Researcher: The target is a ParE-like toxin domain protein of a type II toxin-antitoxin system from Methanomicrobia, and the binder is a nanobody.

Target sequence: MIFSRTTMFELKFHPAVKKDLKKIGKSVAREIKDKHFRNIKENPSTSENLSHMFKGLKSYHFKSGTVEYRIIHEIYECENIVIVLLIGKRENLYSKLKRRID

Starting nanobody: QVQLQESGGGLVQPGGSLRLSCAASGFTVRSYVMSWVRQAPGEGREWVSSIFRFIDDTWYADSVKGRFTIARDNVKNTLYLLMDSLKSDDTAVYYCARTKGFRTLEGDSWGQGTQVTVSS

Predicted complex (target, then binder):
């Protein structure tokens, strides 16, 4: 049985995401690049919706070891693009997000 | 009150260049998808270019790709369209718009337009 998907989103990145990945460390950054970015590209709509001042943004959740991480992104469905805005640990994430998009 | 004001249009020879400006007030251009849309005489509106909100990624219609550059100055709260290698087909009124996405004519705020005429 052949499983095939032809609809993948293209990822684009806020310029500060490069530093986000450096802060997280090499092991988790590799996990993000090898697994979590692929999951987002395949089905970004399954990420959790954010609300209030962040309405329209999505939060992809994953755990590595005991640490919870978030990848904040925005879907442009018609353009087939997902913009990754912020990557970080759960703690203080939304204050960082507010500063990033302000 | 949201306002957009275009300027920089004019008459230019084929192969020439122009820079259009769009001064915005009542909102921050960085926080919205901003677009240039044009309308040639007797024709409908045609999407030209867009710039993403929050990031500097840009998109262009095939007819202008490689010749036009959209840019945003967040300090001056101003959108630009740098037009090079102009052709007669580029003659149009050019509008700055706050749009709901890319490749769309759906905007919630529009400027009055600035005329660009390319003539030999």
């Amino acid at each position: 049985m052949i499983f095939s998907r032809t609809t993948m989103f293209e990822l684009k990145f806020h310029p500060a995401v490069k530093k986000d990945l450096k802060k997280i460390g090499k092991s988790v950054a590799r996990e993000i690049k090898d697994k979590h970015f692929r999951n987002i590209k395949e089905n970004p709509s399954t990420s959790e919706n954010l609300s209030h001042m962040f309405k329209g943004l999505k939060s992809y959740h994953f755990k590595s070891g005991t640490v919870e991480y978030r990848i904040i992104h925005e879907i442009y469905e018609c353009e087939n693009i997902v913009i990754v805005l912020l990557i970080g640990k759960r703690e203080n994430l939304y204050s960082k997000l507010k500063r990033r998009i302000d | 009150q949201v306002q957009l004001q275009e300027s920089g249009g004019g008459l230019v020879q084929p192969g020439g260049s122009l820079r259009l400006s769009c001064a915005a007030s009542g909102f921050t251009v960085r926080s919205y998808v901003m677009s240039w849309v044009r309308q040639a005489p007797g024709e409908g509106r045609e999407w030209v270019s867009s710039i993403f909100r929050f990031i500097d990624d840009t998109w262009y219609a095939d007819s202008v790709k490689g010749r036009f550059t959209i840019a945003r100055d967040n300090v001056k709260n101003t959108l630009y369209l740098l037009m090079d290698s102009l052709k007669s087909d580029d003659t149009a009124v050019y509008y700055c718009a706050r749009t709901k996405g890319f490749r769309t004519l759906e905007g919630d705020s529009w400027g009055q337009g600035t005329q660009v005429t390319v003539s030999s």

How does this design sit on the target?

Modeller: All structures and binding changes here are computed predictions, not experimental observations. Numbering runs sequentially along each chain, without an antibody scheme.

In the binder's CDR2, F52, F54 and I55 rest against target I83, I101 and H14, respectively. Binder W59 lies against target K12 and I81, and binder R53 forms a salt bridge with target E74. In CDR1, R30 hydrogen-bonds to the backbone of target D102, and V33 meets target Y76. In CDR3, F102 touches target Y76 and E79.

Researcher: What does R30Y, replacing the arginine bonded to target D102, do to affinity?

Modeller: It raises predicted affinity greatly, and this variant becomes the parent sequence. The tyrosine only grazes target H14 and P15, but the pose shifts: binder F54 gains target H14 and L85, and binder I55 moves from target H14 to K12. The benefit may come from this reseating of CDR2.

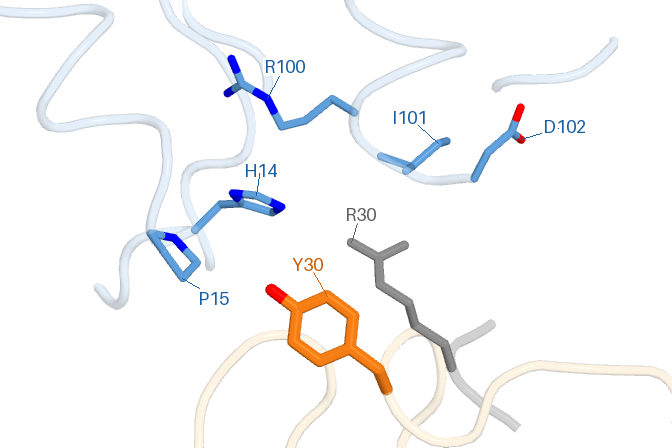
R30Y, with the old side chain gray, the new one orange, and target H14, P15, R100, I101 and D102 blue. These views use one predicted model apiece and draw its polar contacts as dashes; the text counts only contacts that most of the models share.

Researcher: Binder F52 now rests on target Y76. Estimate whether F52L improves, impairs or maintains binding.

Modeller: It improves predicted binding and is carried forward. Leucine touches both Y76 and I83 on the target, and binder I55 gains target F13. The smaller hydrophobic side chain probably fits better against these strands.

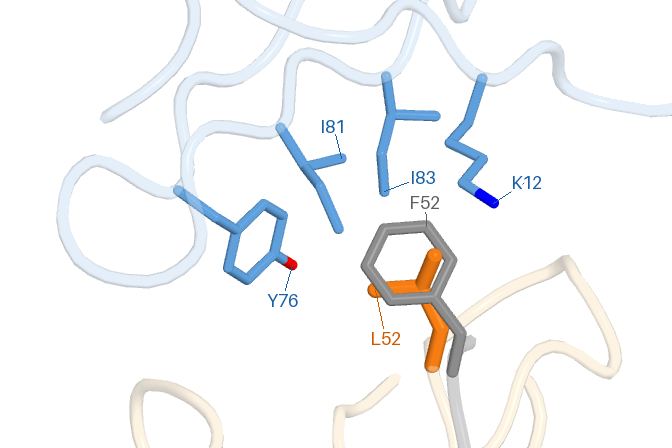
F52L beside target K12, Y76, I81 and I83.

Researcher: Binder S31 hydrogen-bonds to the target backbone at I101 and D102, while binder F102 touches target E79 and bonds to it through its own backbone. Does S31D with F102D bind better than the parent sequence?

Modeller: No, predicted binding declines sharply. Binder D31 has no stable contact, and the binder's new D102 puts a negative charge beside target E79. Lost hydrogen bonds and repulsion could both contribute.

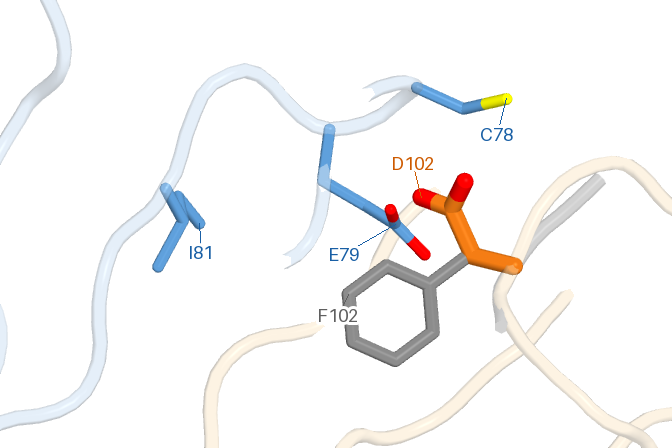
F102D beside target C78, E79 and I81.

Researcher: What does S31N do, changing only that serine bonded to the target backbone?

Modeller: Nothing meaningful; predicted affinity holds steady, and the parent sequence stays. Asparagine just brushes target I101 and D102, suggesting that the serine's hydrogen bonds are dispensable.

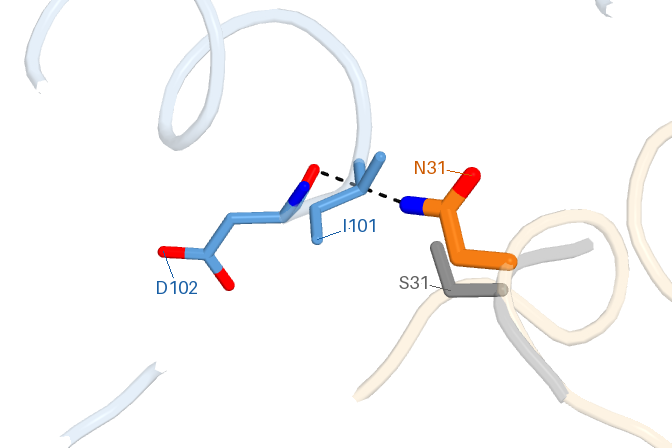
S31N beside target I101 and D102.

Researcher: Binder D57 lies against target K12 and forms a salt bridge with it. What is your estimate for D57L?

Modeller: It is predicted to impair binding. Leucine still touches target K12 but cannot pair with its charge, and binder F54 and I55 lose target H14 and K12, respectively. A nonpolar group may be a poor neighbour for the lysine's charged tip.

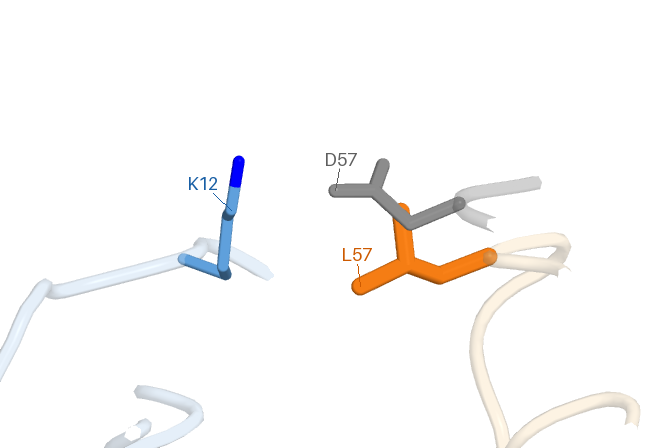
D57L beside target K12.

Researcher: Binder G101 scarcely reaches target Y76 and E79, and binder F102 contacts that same glutamate. Does G101R with F102P improve on the parent sequence?

Modeller: Yes, predicted binding improves greatly, and both substitutions are kept. Arginine lies against target Y76, proline meets target Y76 and E79, and binder I55 and W59 gain target I83 and E79, respectively. Better coverage of the tyrosine and a stiffer CDR3 are plausible reasons, though this variant cannot divide the credit.

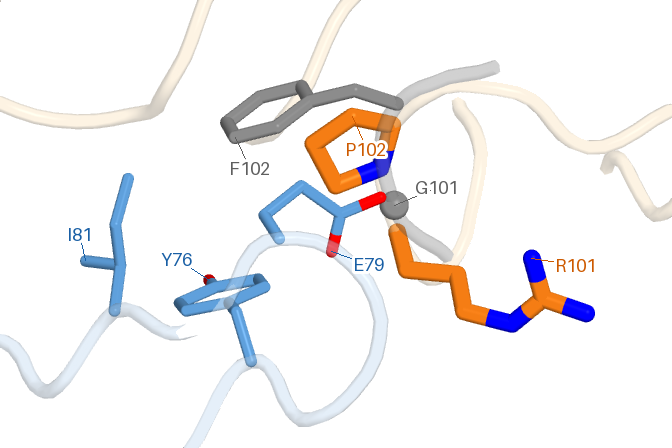
G101R and F102P beside target Y76, E79 and I81.

Researcher: Binder L52 sits against target Y76 and I83. What does L52W do to affinity?

Modeller: It lowers predicted affinity. Tryptophan keeps both partners and adds target E79 and I81, but binder V33 loses target Y76 and binder I55 loses target F13. The bulky ring probably gains its contacts at its neighbours' expense.

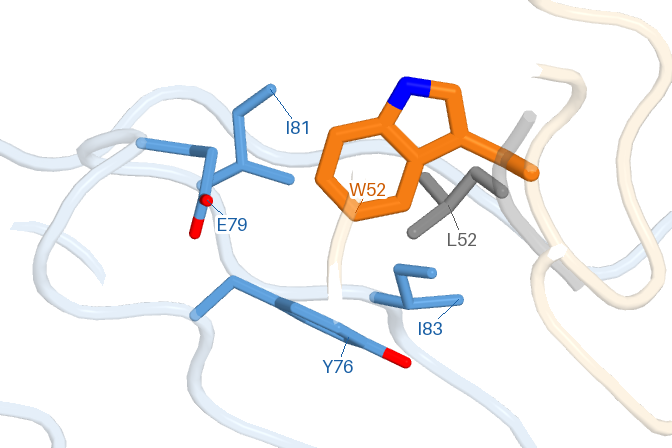
L52W beside target Y76, E79, I81 and I83.

Researcher: Binder F54 touches target H14, L85 and I101. Estimate the effect of F54L.

Modeller: It is expected to impair binding. Leucine retains target L85 and I101 but misses H14, while binder I55 trades target K12 and F13 for H14. The phenyl ring seems better shaped to span this patch.

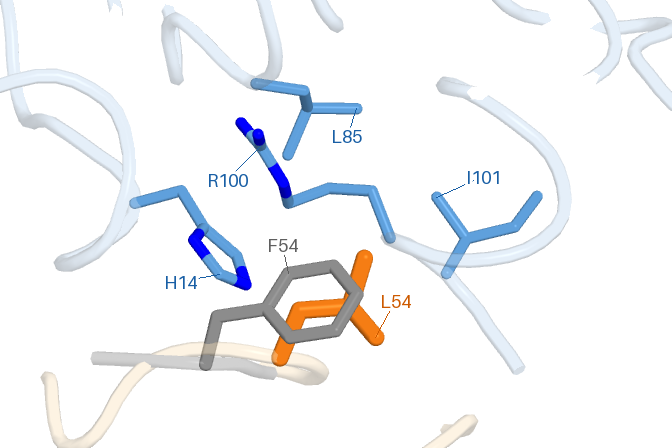
F54L beside target H14, L85, R100 and I101.

Researcher: L52I with F54M changes both the leucine on target Y76 and I83 and the ring on target H14, L85 and I101. Is binding better than with the parent sequence?

Modeller: No, modelled binding declines. Isoleucine keeps the leucine's partners, whereas methionine loses target H14, and binder I55 again leaves target K12 and F13. The resemblance to F54L points to the missing ring, but a cost from isoleucine cannot be excluded.

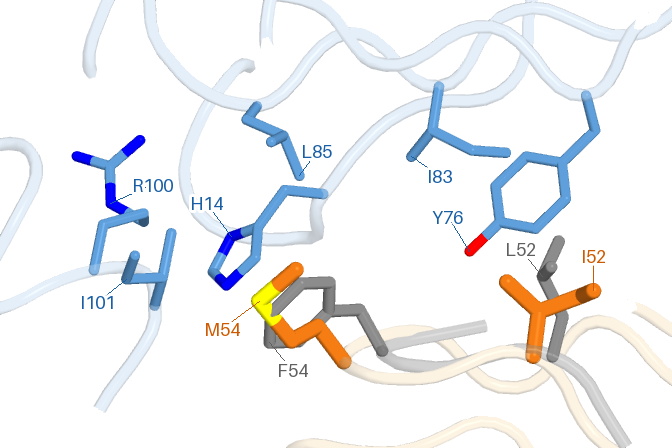
L52I and F54M beside target H14, Y76, I83, L85 and I101.

Researcher: Binder P102 rests on target Y76 and E79. How does P102N affect affinity?

Modeller: It lowers computed affinity. Asparagine hydrogen-bonds to target E79, but neither it nor binder R101 touches target Y76, and binder L52 and I55 lose target I83 and F13. The new bond apparently does not repay the lost packing.

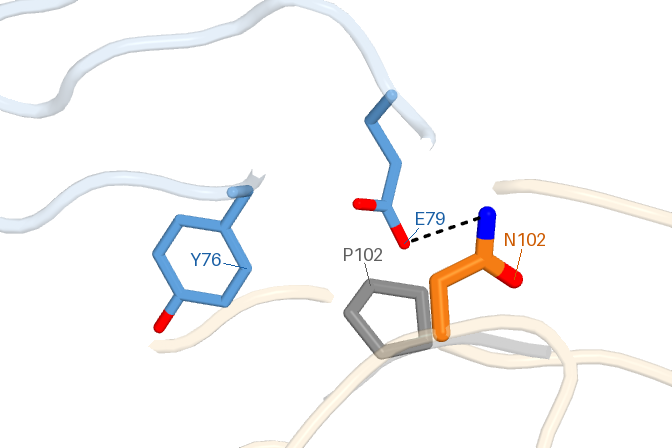
P102N beside target Y76 and E79.

Researcher: Estimate the effect of F54H with P102V, replacing the ring on target H14, L85 and I101 and the proline on target Y76 and E79.

Modeller: The pair is predicted to impair binding severely. Histidine keeps only target I101, bonding to its backbone, and valine keeps only target E79. Thinner hydrophobic packing at both sites is the likely cause, with each one's share unknown.

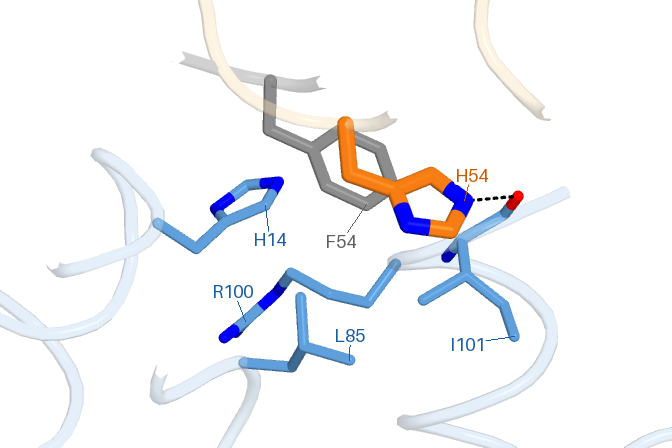
F54H beside target H14, L85, R100 and I101.

Researcher: Binder S31 bonds to the backbone of target D102, and binder R53 pairs with target E74. Does S31Q with R53V improve on the parent sequence?

Modeller: No, predicted binding falls steeply. The complex has no reliable modelled arrangement, so there are no contacts to explain the result. Valine cannot form the salt bridge, which may matter, but the longer glutamine could also interfere.

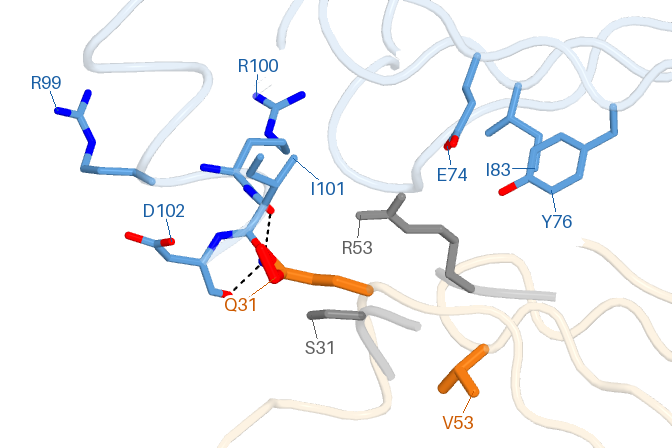
S31Q and R53V with target residues including E74, Y76, I101 and D102.

Researcher: Binder W59 lies against target E79 and I81, and binder P102 against target Y76 and E79. What do W59Y and P102H together do to affinity?

Modeller: They lower predicted affinity greatly. Tyrosine misses target I81, while histidine hydrogen-bonds to target E79 but leaves Y76. The surrounding contacts lost with P102N disappear here too, so the smaller ring at binder position 59 may compound the loss of proline.

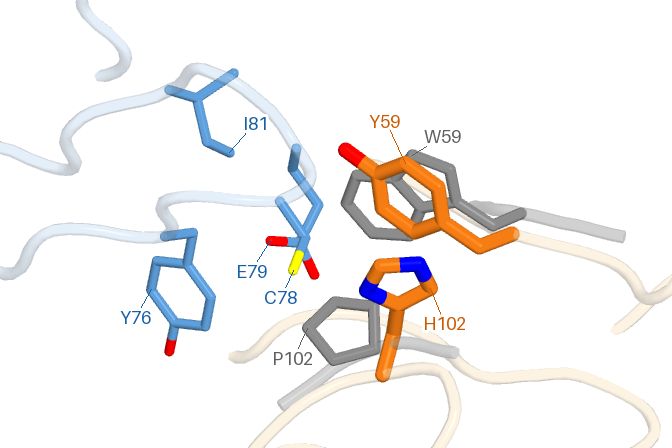
W59Y and P102H beside target Y76, C78, E79 and I81.

Researcher: Estimate whether D57N, at the salt bridge to target K12, improves, impairs or maintains binding.

Modeller: It is expected to maintain binding, and the parent sequence is unchanged. Asparagine stays against target K12 without the salt bridge. Since leucine fares worse here, polarity or shape seems to matter more than charge.

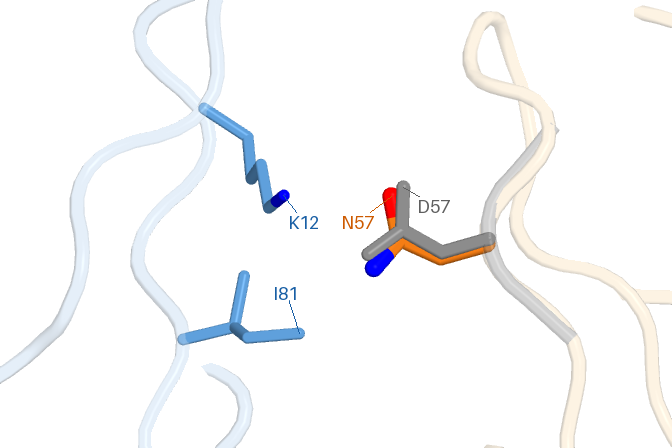
D57N beside target K12 and I81.

Researcher: Binder I55 contacts target K12, F13 and I83. Does I55V bind better than the parent sequence?

Modeller: No, predicted binding is on a par, so isoleucine stays. Valine only skims those residues, while binder L52 gains target I81. That gain may compensate, or close packing at binder position 55 may add little.

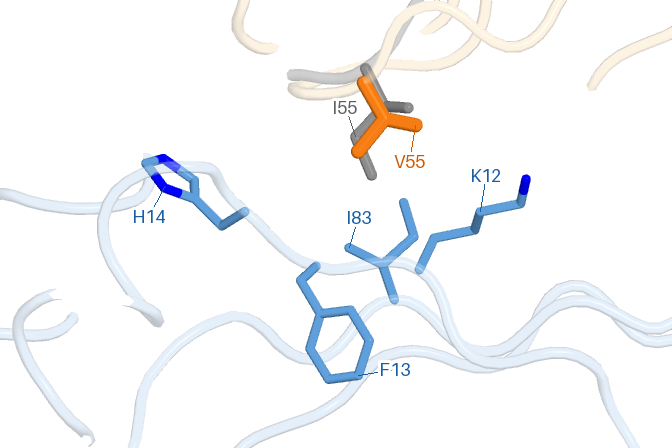
I55V beside target K12, F13, H14 and I83.

Researcher: What does P102A do, replacing the proline on target Y76 and E79?

Modeller: It lowers predicted affinity. Alanine touches target E79 and bonds to it through its own backbone, but both it and binder R101 lose target Y76, and CDR2 sheds contacts as with P102N. Since small nonpolar and polar replacements both fall short, proline's ring probably supplies packing and loop shape together.

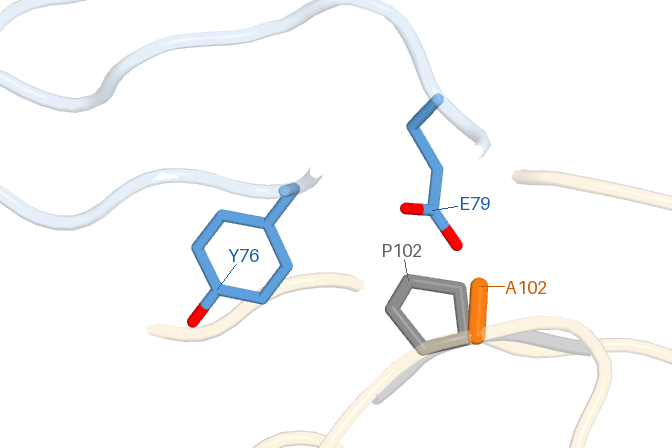
P102A beside target Y76 and E79.

Researcher: Which design ranks highest overall?

Modeller: The one carrying R30Y, F52L, G101R and F102P. It is predicted to bind far better than the start, with a confidently modelled interface.

Its sequence: QVQLQESGGGLVQPGGSLRLSCAASGFTVYSYVMSWVRQAPGEGREWVSSILRFIDDTWYADSVKGRFTIARDNVKNTLYLLMDSLKSDDTAVYYCARTKRPRTLEGDSWGQGTQVTVSS

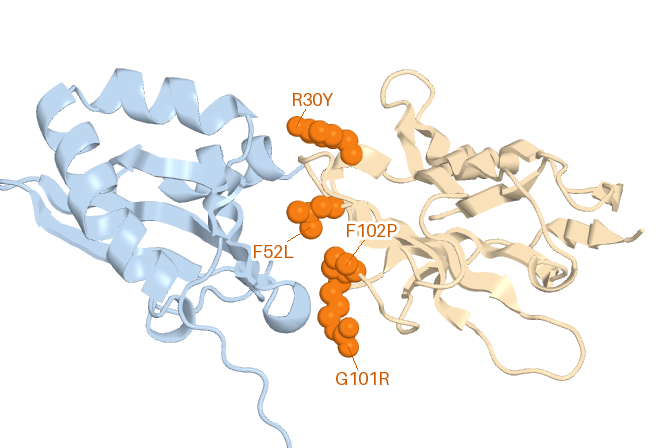
The whole final complex, with the target pale blue, the binder pale orange and the side chains that differ from the start as orange spheres.

Researcher: What does this target want from a binder?

Modeller: The predictions favor well-fitted hydrophobic packing by CDR2 and CDR3. On the binder, that means leucine rather than a large aromatic at 52 against target Y76 and I83, phenylalanine at 54 across target H14, L85 and I101, and arginine at 101 with proline at 102 over target Y76. Tyrosine is preferred to arginine at 30, apparently through its effect on the pose.

They also favor a polar side chain at binder position 57 beside target K12. Binder R53, paired with target E74, and binder W59, on target E79 and I81, look worth keeping, though that evidence comes only from paired substitutions. The binder tolerates asparagine at 31 and valine at 55.

The predictions weigh against extra bulk at binder position 52, giving up the phenyl ring at 54, trading packing on target Y76 for a hydrogen bond to target E79, and probably placing a negative charge beside that glutamate.